Scientist: What is the target, and where does the binder sit?

Colleague: It is a bifunctional nuclease family protein from a Thermoproteota archaeon, possibly just one domain. Our nanobody is modelled against a nonpolar stretch of strand and an acidic region near the C-terminus. All structures and binding outcomes here are computed predictions, not measurements.

Scientist: The target sequence is MSEFVKTRVAGLMALETPLGPSPVVLLEDDKERILLIVIGRAEASSIAVALEGRESEVPLSHDVFLDAMKKFGITLREARIYGIEGQRFLAKLILESSAGTREIEARPSDSIALALRAEVPITVSEDVMEQASFSKSELLGEEGAEEAE

The starting nanobody, numbered sequentially rather than by an antibody scheme, is QVQLQESGGGLVQAGESLRLSCAASGGPLSVYNLGWFRQAPGKEREFVASIYASDGSTYAMDFVKGRFTISRDNSKNTLYLQMNSLKPEDTAVYYCAARRVRLISGRLYVYDYWGQGTQVTVSS

The two are predicted to dock like this:
């Protein structure tokens, strides 16, 4: 049975890709494993706003979505990164209401943006972390190598 | 930069074993997360097993757990996949991969190196 681990957003960075630089969100678990998820620029901006605690002059789409859910008595409980298909990470939102628990498939970027605003867990399956994560110590320990070469 | 070359594929009967090798040149394998992937005709490439660079721990997907063993020999700069109890469903082109992330001047670089693949065919 695949277990889920809690993660936090460790940062937003630019990842160099063959198609040019792309935003990436870094998720870190309690074993200092880092999952890199390539995201869109609009979604990266939304995540950045949530991380900084800034309020935009006009509500962003993720704000509107949560407000709509709240007005209909729906609570976001958790965002889950539960799988990999091809080169895409798969995510779902765990929602609750008086009708019980429901799951909605969503992009990882949107799921993270919503979870940050709702202040609920962002979780990743152990299978995904084992398949796709990198060691934080290797990532950060390469800082001297950035300039030494 | 690392270049990877698989070998050891071939035609075998169901229930038999094969060992795939992935020889690396141009850099040490020990710094990469290493993996085996496979692609059957008409299907997407799928992950099979991995070795984590930082601690050498291994992981294998449930559909091969207990039958396939990933390993490496740093002195030979070679990654292996020991495949036991082969089934016709294991028929695929098998690829080795080496993946590393580096942080350089505030930017991330993911280095993905892939071999050309080796055919494994398991007849019933």
């Amino acid at each position: 049975m695949s277990e889920f681990v809690k993660t936090r957003v460790a940062g937003l960075m630019a990842l160099e890709t063959p198609l040019g630089p792309s935003p990436v969100v870094l998720l870190e678990d309690d074993k200092e494993r880092i999952l890199l998820i390539v995201i869109g620029r609009a979604e990266a901006s939304s995540i950045a706003v949530a991380l900084e605690g800034r309020e935009s002059e006009v509500p962003l789409s993720h704000d509107v979505f949560l407000d709509a859910m709240k007005k209909f008595g729906i609570t976001l409980r958790e965002a889950r990164i539960y799988g990999i298909e091809g080169q895409r990470f798969l995510a779902k939102l765990i929602l609750e209401s008086s009708a019980g628990t429901r799951e909605i498939e969503a992009r990882p970027s949107d799921s993270i943006a919503l979870a940050l605003r709702a202040e609920v867990p962002i979780t990743v399956s152990e299978d995904v972390m084992e398949q796709a994560s990198f060691s934080k110590s290797e990532l950060l320990g390469e800082e001297g190598a950035e300039e030494a070469e | 930069q690392v270049q990877l070359q698989e070998s050891g594929g071939g035609l075998v009967q169901a229930g038999e074993s094969l060992r795939l090798s992935c020889a690396a040149s141009g850099g040490p394998l020990s710094v990469y997360n290493l993996g085996w992937f496979r692609q059957a005709p008409g299907k997407e490439r799928e992950f099979v097993a991995s070795i984590y660079a930082s601690d050498g721990s291994t992981y294998a997907m449930d559909f091969v757990k207990g039958r396939f063993t990933i390993s490496r020999d740093n002195s030979k700069n070679t990654l292996y996949l020991q495949m036991n109890s082969l089934k016709p469903e294991d028929t695929a082109v098998y690829y080795c991969a080496a993946r590393r992330v580096r942080l350089i001047s505030g930017r991330l670089y993911v280095y993905d190196y892939w071999g050309q693949g080796t055919q494994v065919t398991v007849s019933s």

The best design so far is our template. The first round is V101Y+Y109W, in CDR3. The binder's Val101 rests on the target's Phe134 and Leu139, and Tyr109 on Glu16. What would you expect?

Colleague: Expect much weaker binding, with no reliable pose. Both swaps add bulk, and Val101's nonpolar niche may lack room.

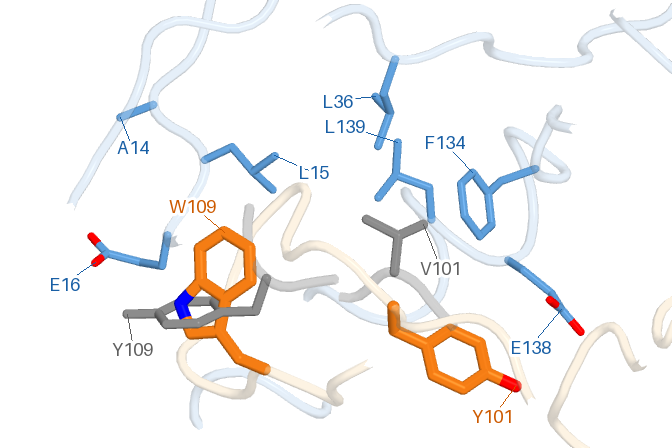
V101Y+Y109W on the template's pose near Glu16, Phe134 and Leu139, with old side chains gray, new ones orange and target residues blue. Only one of the repeated predictions is pictured each time, with dashes for its possible hydrogen bonds; the text goes by what most predictions agree on, which may be fewer bonds.

Scientist: In L103G+R107Y, Leu103 touches the target's Glu143, and Arg107 forms a salt bridge with Glu16. How does it rank?

Colleague: Far below the template in predicted binding, and without a dependable pose. Glycine may loosen CDR3, though either swap could be responsible.

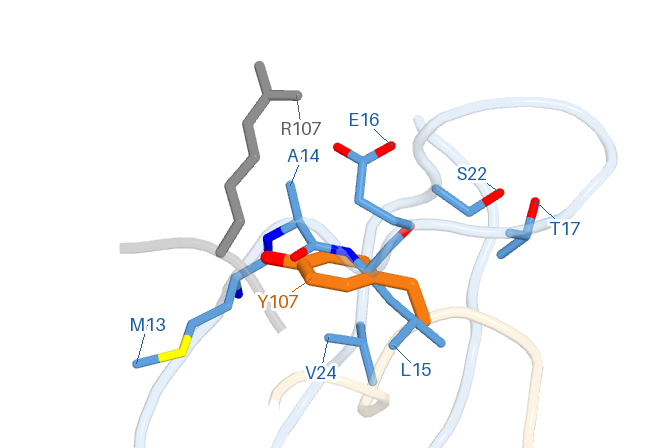
R107Y on the template's pose, near the target's Leu15 and Glu16.

Scientist: Take Y52S+A53K+R100N+L108R. In CDR2, Tyr52 lies along the target's Ser133 to Ser135, and Ala53 grazes Glu138. Arg100 pairs with Glu142, while Leu108 contacts Met13 and Leu15. Is binding preserved?

Colleague: No, it is predicted to fall sharply, with no convincing placement. Losing a ring and putting charge on a nonpolar patch are plausible causes.

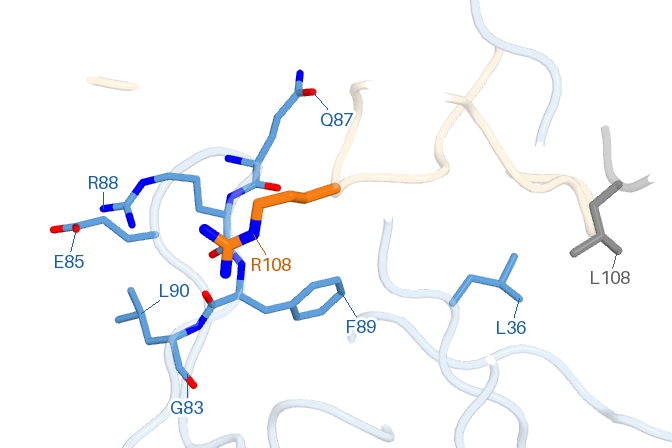
L108R on the template's pose, near the target's Leu36 and Glu85.

Scientist: In N33L+Y52N+V101M+Y109F, CDR1's Asn33 hydrogen-bonds to the backbone of the target's Ser133, which Tyr52 also contacts. Val101 meets Phe134, and Tyr109 meets Glu16. Does it bind better?

Colleague: No, the prediction is far worse and the pose uncertain. Removing two partners of Ser133 together may be costly.

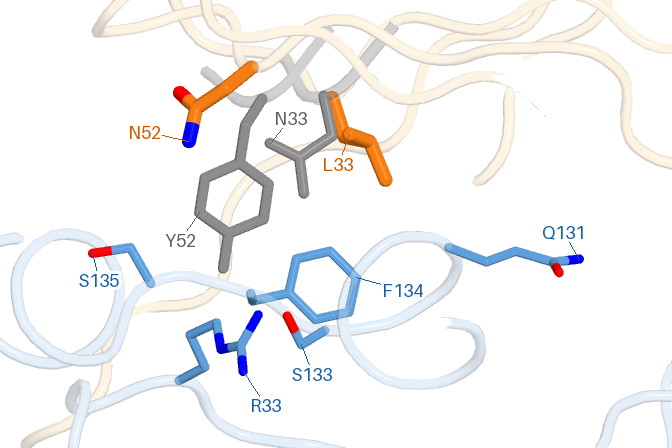
Y52N+N33L on the template's pose, beside the target's Ser133 to Ser135.

Scientist: Next is Y52W+S54D+S105N+Y109H. Tyr52 covers the target's Ser133 to Ser135, Ser54 brushes Ser135, Ser105's backbone bonds to Glu146, and Tyr109 touches Glu16. Does this strengthen the hold?

Colleague: Yes, predicted binding strengthens greatly, and this becomes the template. Trp52 still covers that loop, reaches the target's Arg33 and hydrogen-bonds to Glu130. Asp54 bonds to Ser135, His109 stays on Glu16, and Asn105 only skims Glu143. Arg100's salt bridge and Asn33's backbone bond disappear. A broader ring and a new hydrogen bond may anchor CDR2, but no swap is isolated.

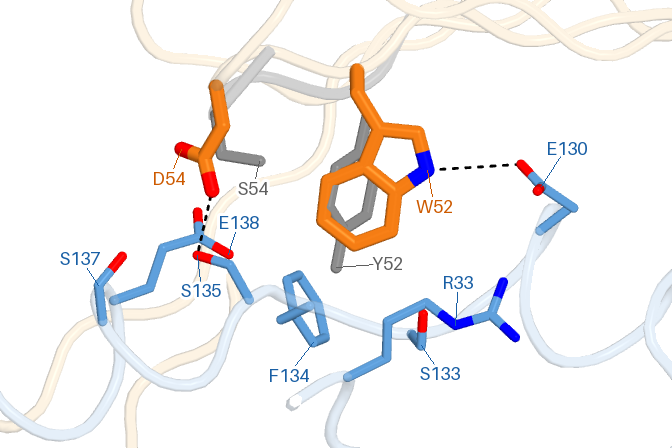
Y52W+S54D with the target's Arg33, Glu130 and Ser133 to Ser135.

Scientist: Consider V31R+Y59K+I104K+Y111R. Val31 and Tyr111 have no steady partners, Ile104 grazes the target's Glu143, and CDR2's Tyr59 contacts Glu130 and bonds to Asp127. Would it bind less well?

Colleague: Yes, much less well, by prediction. In a different pose, Arg31 touches Glu16 and Arg111 pairs with Glu142 and Glu147, while neither lysine finds a lasting partner. Added positive charge apparently cannot replace the original fit.

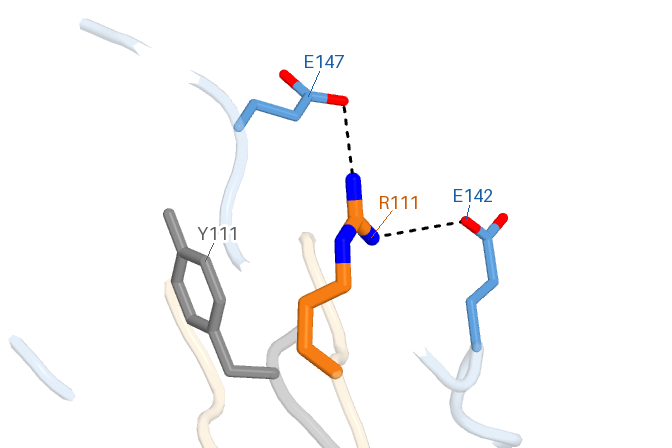
Y111R near the target's Glu142 and Glu147, with the old binder laid onto the new pose.

Scientist: What about W52L+R100K+R102H+I104N? Trp52 covers the target's Ser133 loop. Arg100 lightly touches Phe134, Arg102 Glu142 and Glu146, and Ile104 Glu143.

Colleague: Expect far weaker binding, with no settled pose. Trp52 has the most contacts to lose, making it the leading suspect.

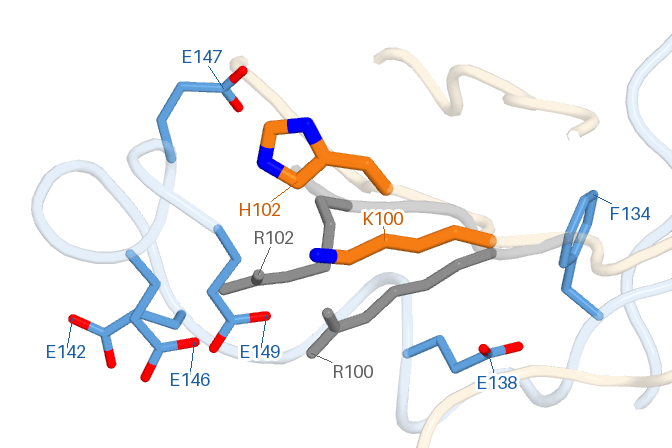
R102H+R100K on the template's pose, near the target's Phe134, Glu142 and Glu146.

Scientist: In N33G+R100L+R107H+V110E, Asn33 and Arg100 skim the target's Phe134, Arg107 contacts Glu16 and Pro21, and Val110 sits on Leu15 and Phe134. Where does it rank?

Colleague: Far below the template, the prediction says, and the pose is unresolved. Glutamate probably suits Val110's greasy surroundings poorly.

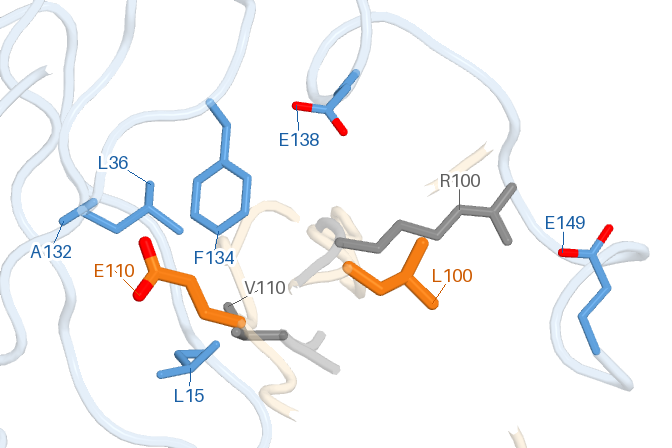
R100L+V110E on the template's pose, near the target's Leu15 and Phe134.

Scientist: Does binding survive R102L+L103I+R107E+Y111W? Arg102 grazes the target's Glu142 and Glu146, Leu103 now rests on Met13 and Leu139, Arg107 pairs with Glu16, and Tyr111 has no steady contact.

Colleague: No, predicted binding drops steeply, with no trustworthy pose. Glu107 could repel the target's Glu16.

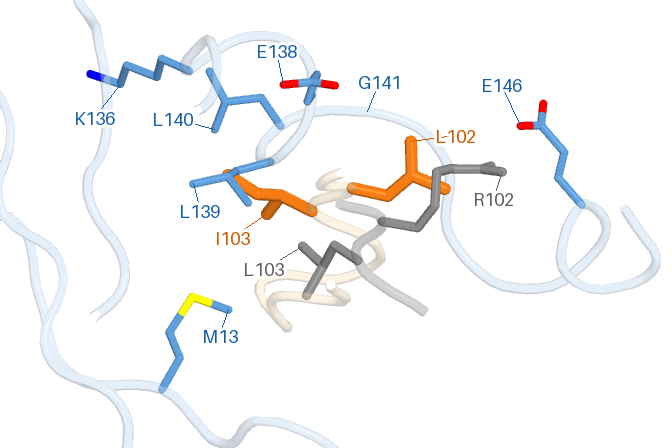
L103I+R102L on the template's pose, near the target's Met13, Leu139 and Glu146.

Scientist: Is V101R+R102K+R107S+L108F any better? Val101 contacts the target's Phe134, Glu138 and Leu139, Arg102 skims Glu142, and Arg107 pairs with Glu16. Leu108 nestles against Met13, Leu15 and Leu36.

Colleague: No, it is predicted to be much worse and cannot be placed reliably. Larger residues at 101 and 108 may crowd the nonpolar contacts.

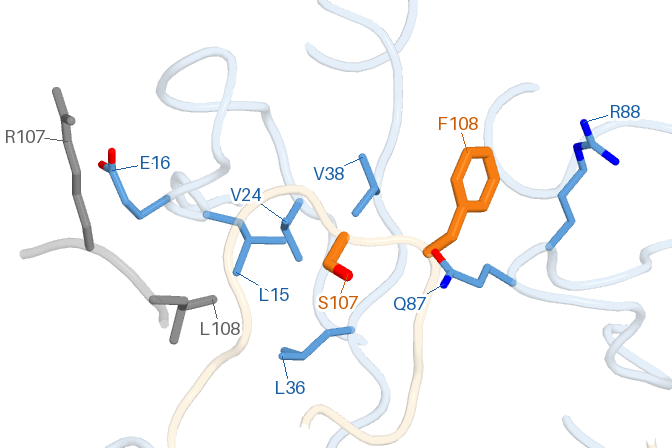
L108F+R107S on the template's pose, near the target's Leu15, Glu16 and Leu36.

Scientist: In S50D+Y59D+L108G+V110I, Ser50 brushes the target's Glu130, Tyr59 bonds to Asp127, and Leu108 and Val110 share Leu15. Does the grip tighten?

Colleague: No, the computed grip weakens greatly, leaving no clear pose. Two aspartates would face an acidic helix, and glycine removes leucine's packing; either could matter.

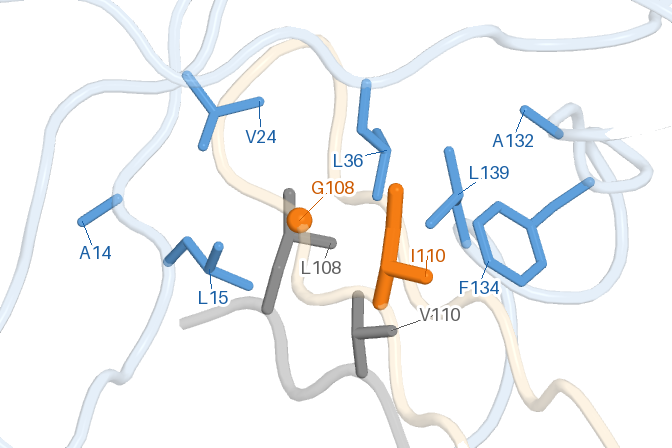
L108G+V110I on the template's pose, near the target's Leu15, Leu36 and Phe134.

Scientist: Would D54F+Y59W+L103M+Y111W bind less well? Asp54 bonds to the target's Ser135 and Tyr59 to Asp127. Leu103 touches Met13 and Leu139, and Tyr111 nothing consistently.

Colleague: Yes, predicted binding is far poorer. Phe54 lies on Ser135 and Ser137, and Trp59 on Glu126 and Glu130, but both hydrogen bonds vanish. Met103 keeps Met13 and gains a backbone bond with Leu139, while Trp111 stays unengaged. Extra bulk seems a poor trade for those polar contacts.

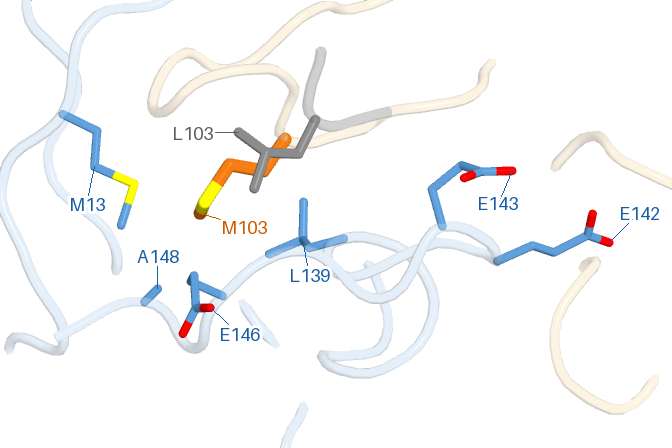
L103M beside the target's Met13 and Leu139.

Scientist: What would you expect from W52R+Y59L+R100K+I104W? Trp52 and Tyr59 both contact the target's Glu130, while Arg100 grazes Phe134 and Ile104 grazes Glu143.

Colleague: Expect much weaker binding and no firm pose, perhaps because CDR2 loses two interface rings.

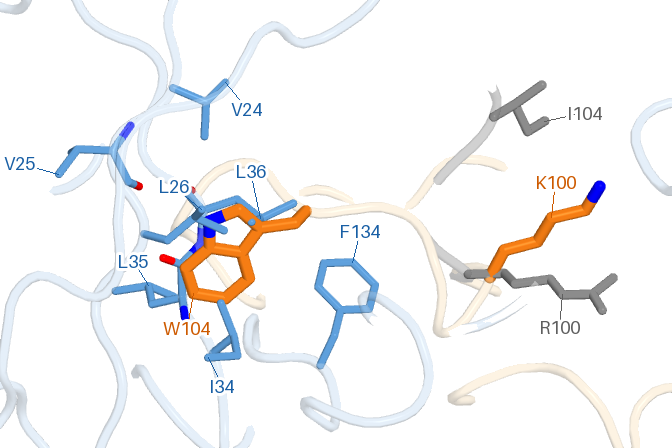
I104W+R100K on the template's pose, near the target's Leu26, Leu36 and Phe134.

Scientist: How does V31S+R107I rank? Val31 has no steady partner, and Arg107 contacts the target's Glu16 and Pro21.

Colleague: Far below the template in predicted binding, with an unreliable pose. Ile107 cannot form the salt bridge, but the contacts don't reveal which swap matters.

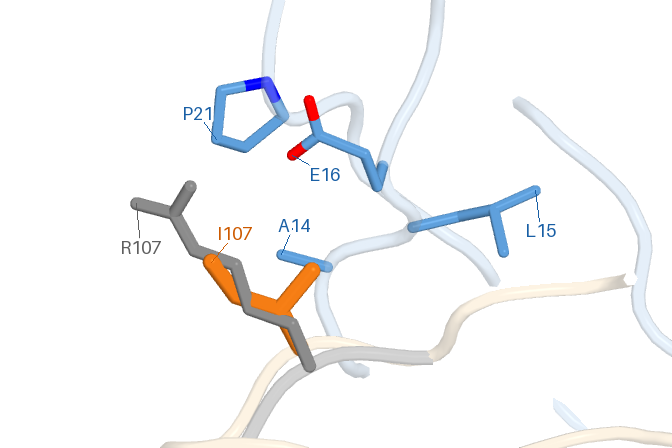
R107I near the target's Ala14 to Glu16 and Pro21.

Scientist: Is binding preserved with A53R+R107I? Ala53 now lacks a steady partner, and Arg107 has those same Glu16 and Pro21 contacts.

Colleague: Preserved and improved, by prediction, so this becomes the template. Arg53 hydrogen-bonds to the target's Ser137, leans on Glu138 and forms a salt bridge with Glu143. Ile107 spreads over Ala14, Leu15, Glu16 and Pro21, though Val110 loses Leu15. Since R107I appears in both rounds, its partner makes the difference: Arg53 may help, Ser31 may hurt, or both.

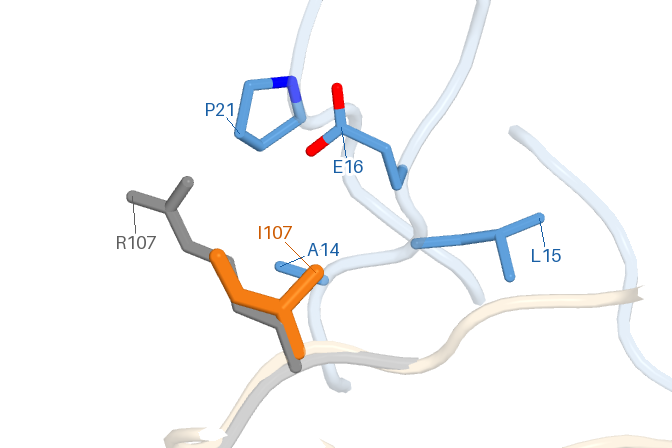
R107I against the target's Ala14, Leu15, Glu16 and Pro21.

Scientist: Does Y59F+L103V bind better? Tyr59 lies on the target's Glu126, Asp127 and Glu130, bonding to Asp127, and Leu103 touches Met13.

Colleague: No, the prediction is far worse. The pose shifts, Phe59 keeps only Glu130, and Val103 leaves Met13, making a backbone bond with Gly144. Several framework contacts go too. The missing hydroxyl and the shorter side chain are both plausible causes.

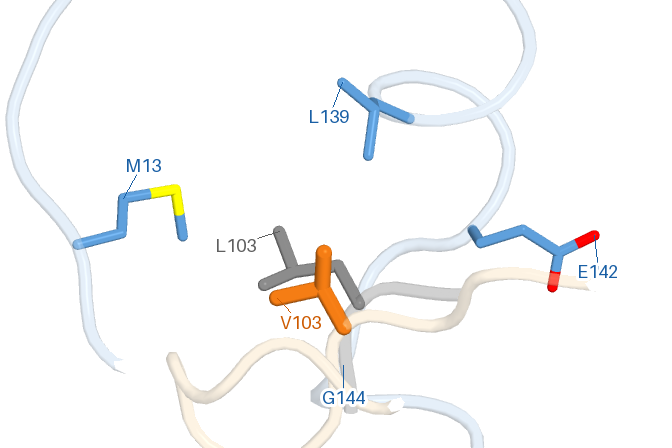
L103V near the target's Met13 and Gly144.

Scientist: Does V101F+L108F strengthen binding? Val101 contacts the target's Phe134, Glu138 and Leu139, and Leu108 contacts Met13, Leu15, Leu36 and Leu139.

Colleague: No, predicted binding is much weaker, with no credible pose. Both positions border Leu139, where two rings may not fit.

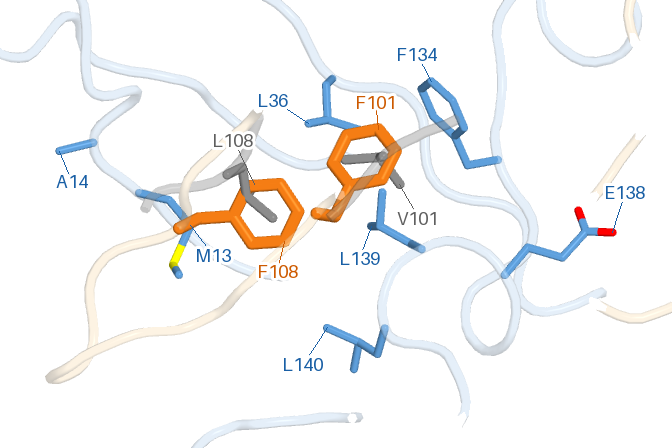
L108F+V101F on the template's pose, near the target's Met13, Leu36, Phe134 and Leu139.

Scientist: Which design comes out best overall?

Colleague: The one carrying Y52W+A53R+S54D+S105N+R107I+Y109H. It has a confidently modelled interface and is predicted to bind far better than the start.

Its sequence is QVQLQESGGGLVQAGESLRLSCAASGGPLSVYNLGWFRQAPGKEREFVASIWRDDGSTYAMDFVKGRFTISRDNSKNTLYLQMNSLKPEDTAVYYCAARRVRLINGILHVYDYWGQGTQVTVSS

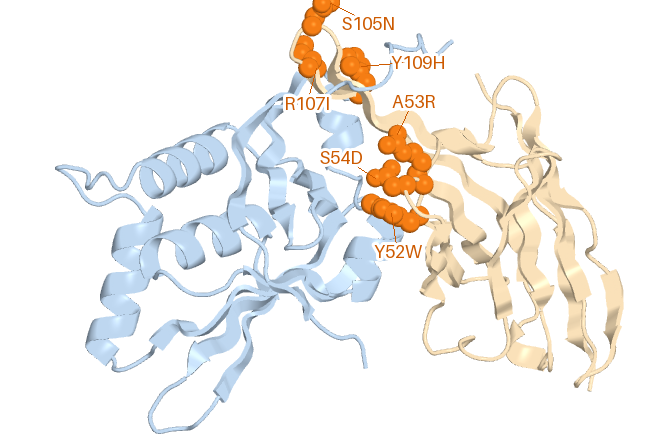
The final complex, with the target pale blue, the binder pale orange and changed side chains as orange spheres.

Scientist: So what does this target want from a binder?

Colleague: The predictions favor aliphatic side chains in CDR3: Val101 and Val110 on the target's Phe134, and Leu103, Ile107 and Leu108 along the Met13 to Glu16 strand, where Leu108 also makes backbone hydrogen bonds. In CDR2, they favor a broad ring at 52 over the Ser133 loop, arginine at 53 reaching Glu143, a hydrogen-bonding side chain at 54 for Ser135, and tyrosine at 59 for Asp127. The framework's Phe37 and Phe47 add packing on Gln131.

Because the swaps come in groups, the warnings are inferences. Avoid losing the ring at 52 or the tyrosine at 59, enlarging 101, replacing Leu103 or Leu108, putting charge on the nonpolar patch, or scattering positive residues simply because the target is acidic.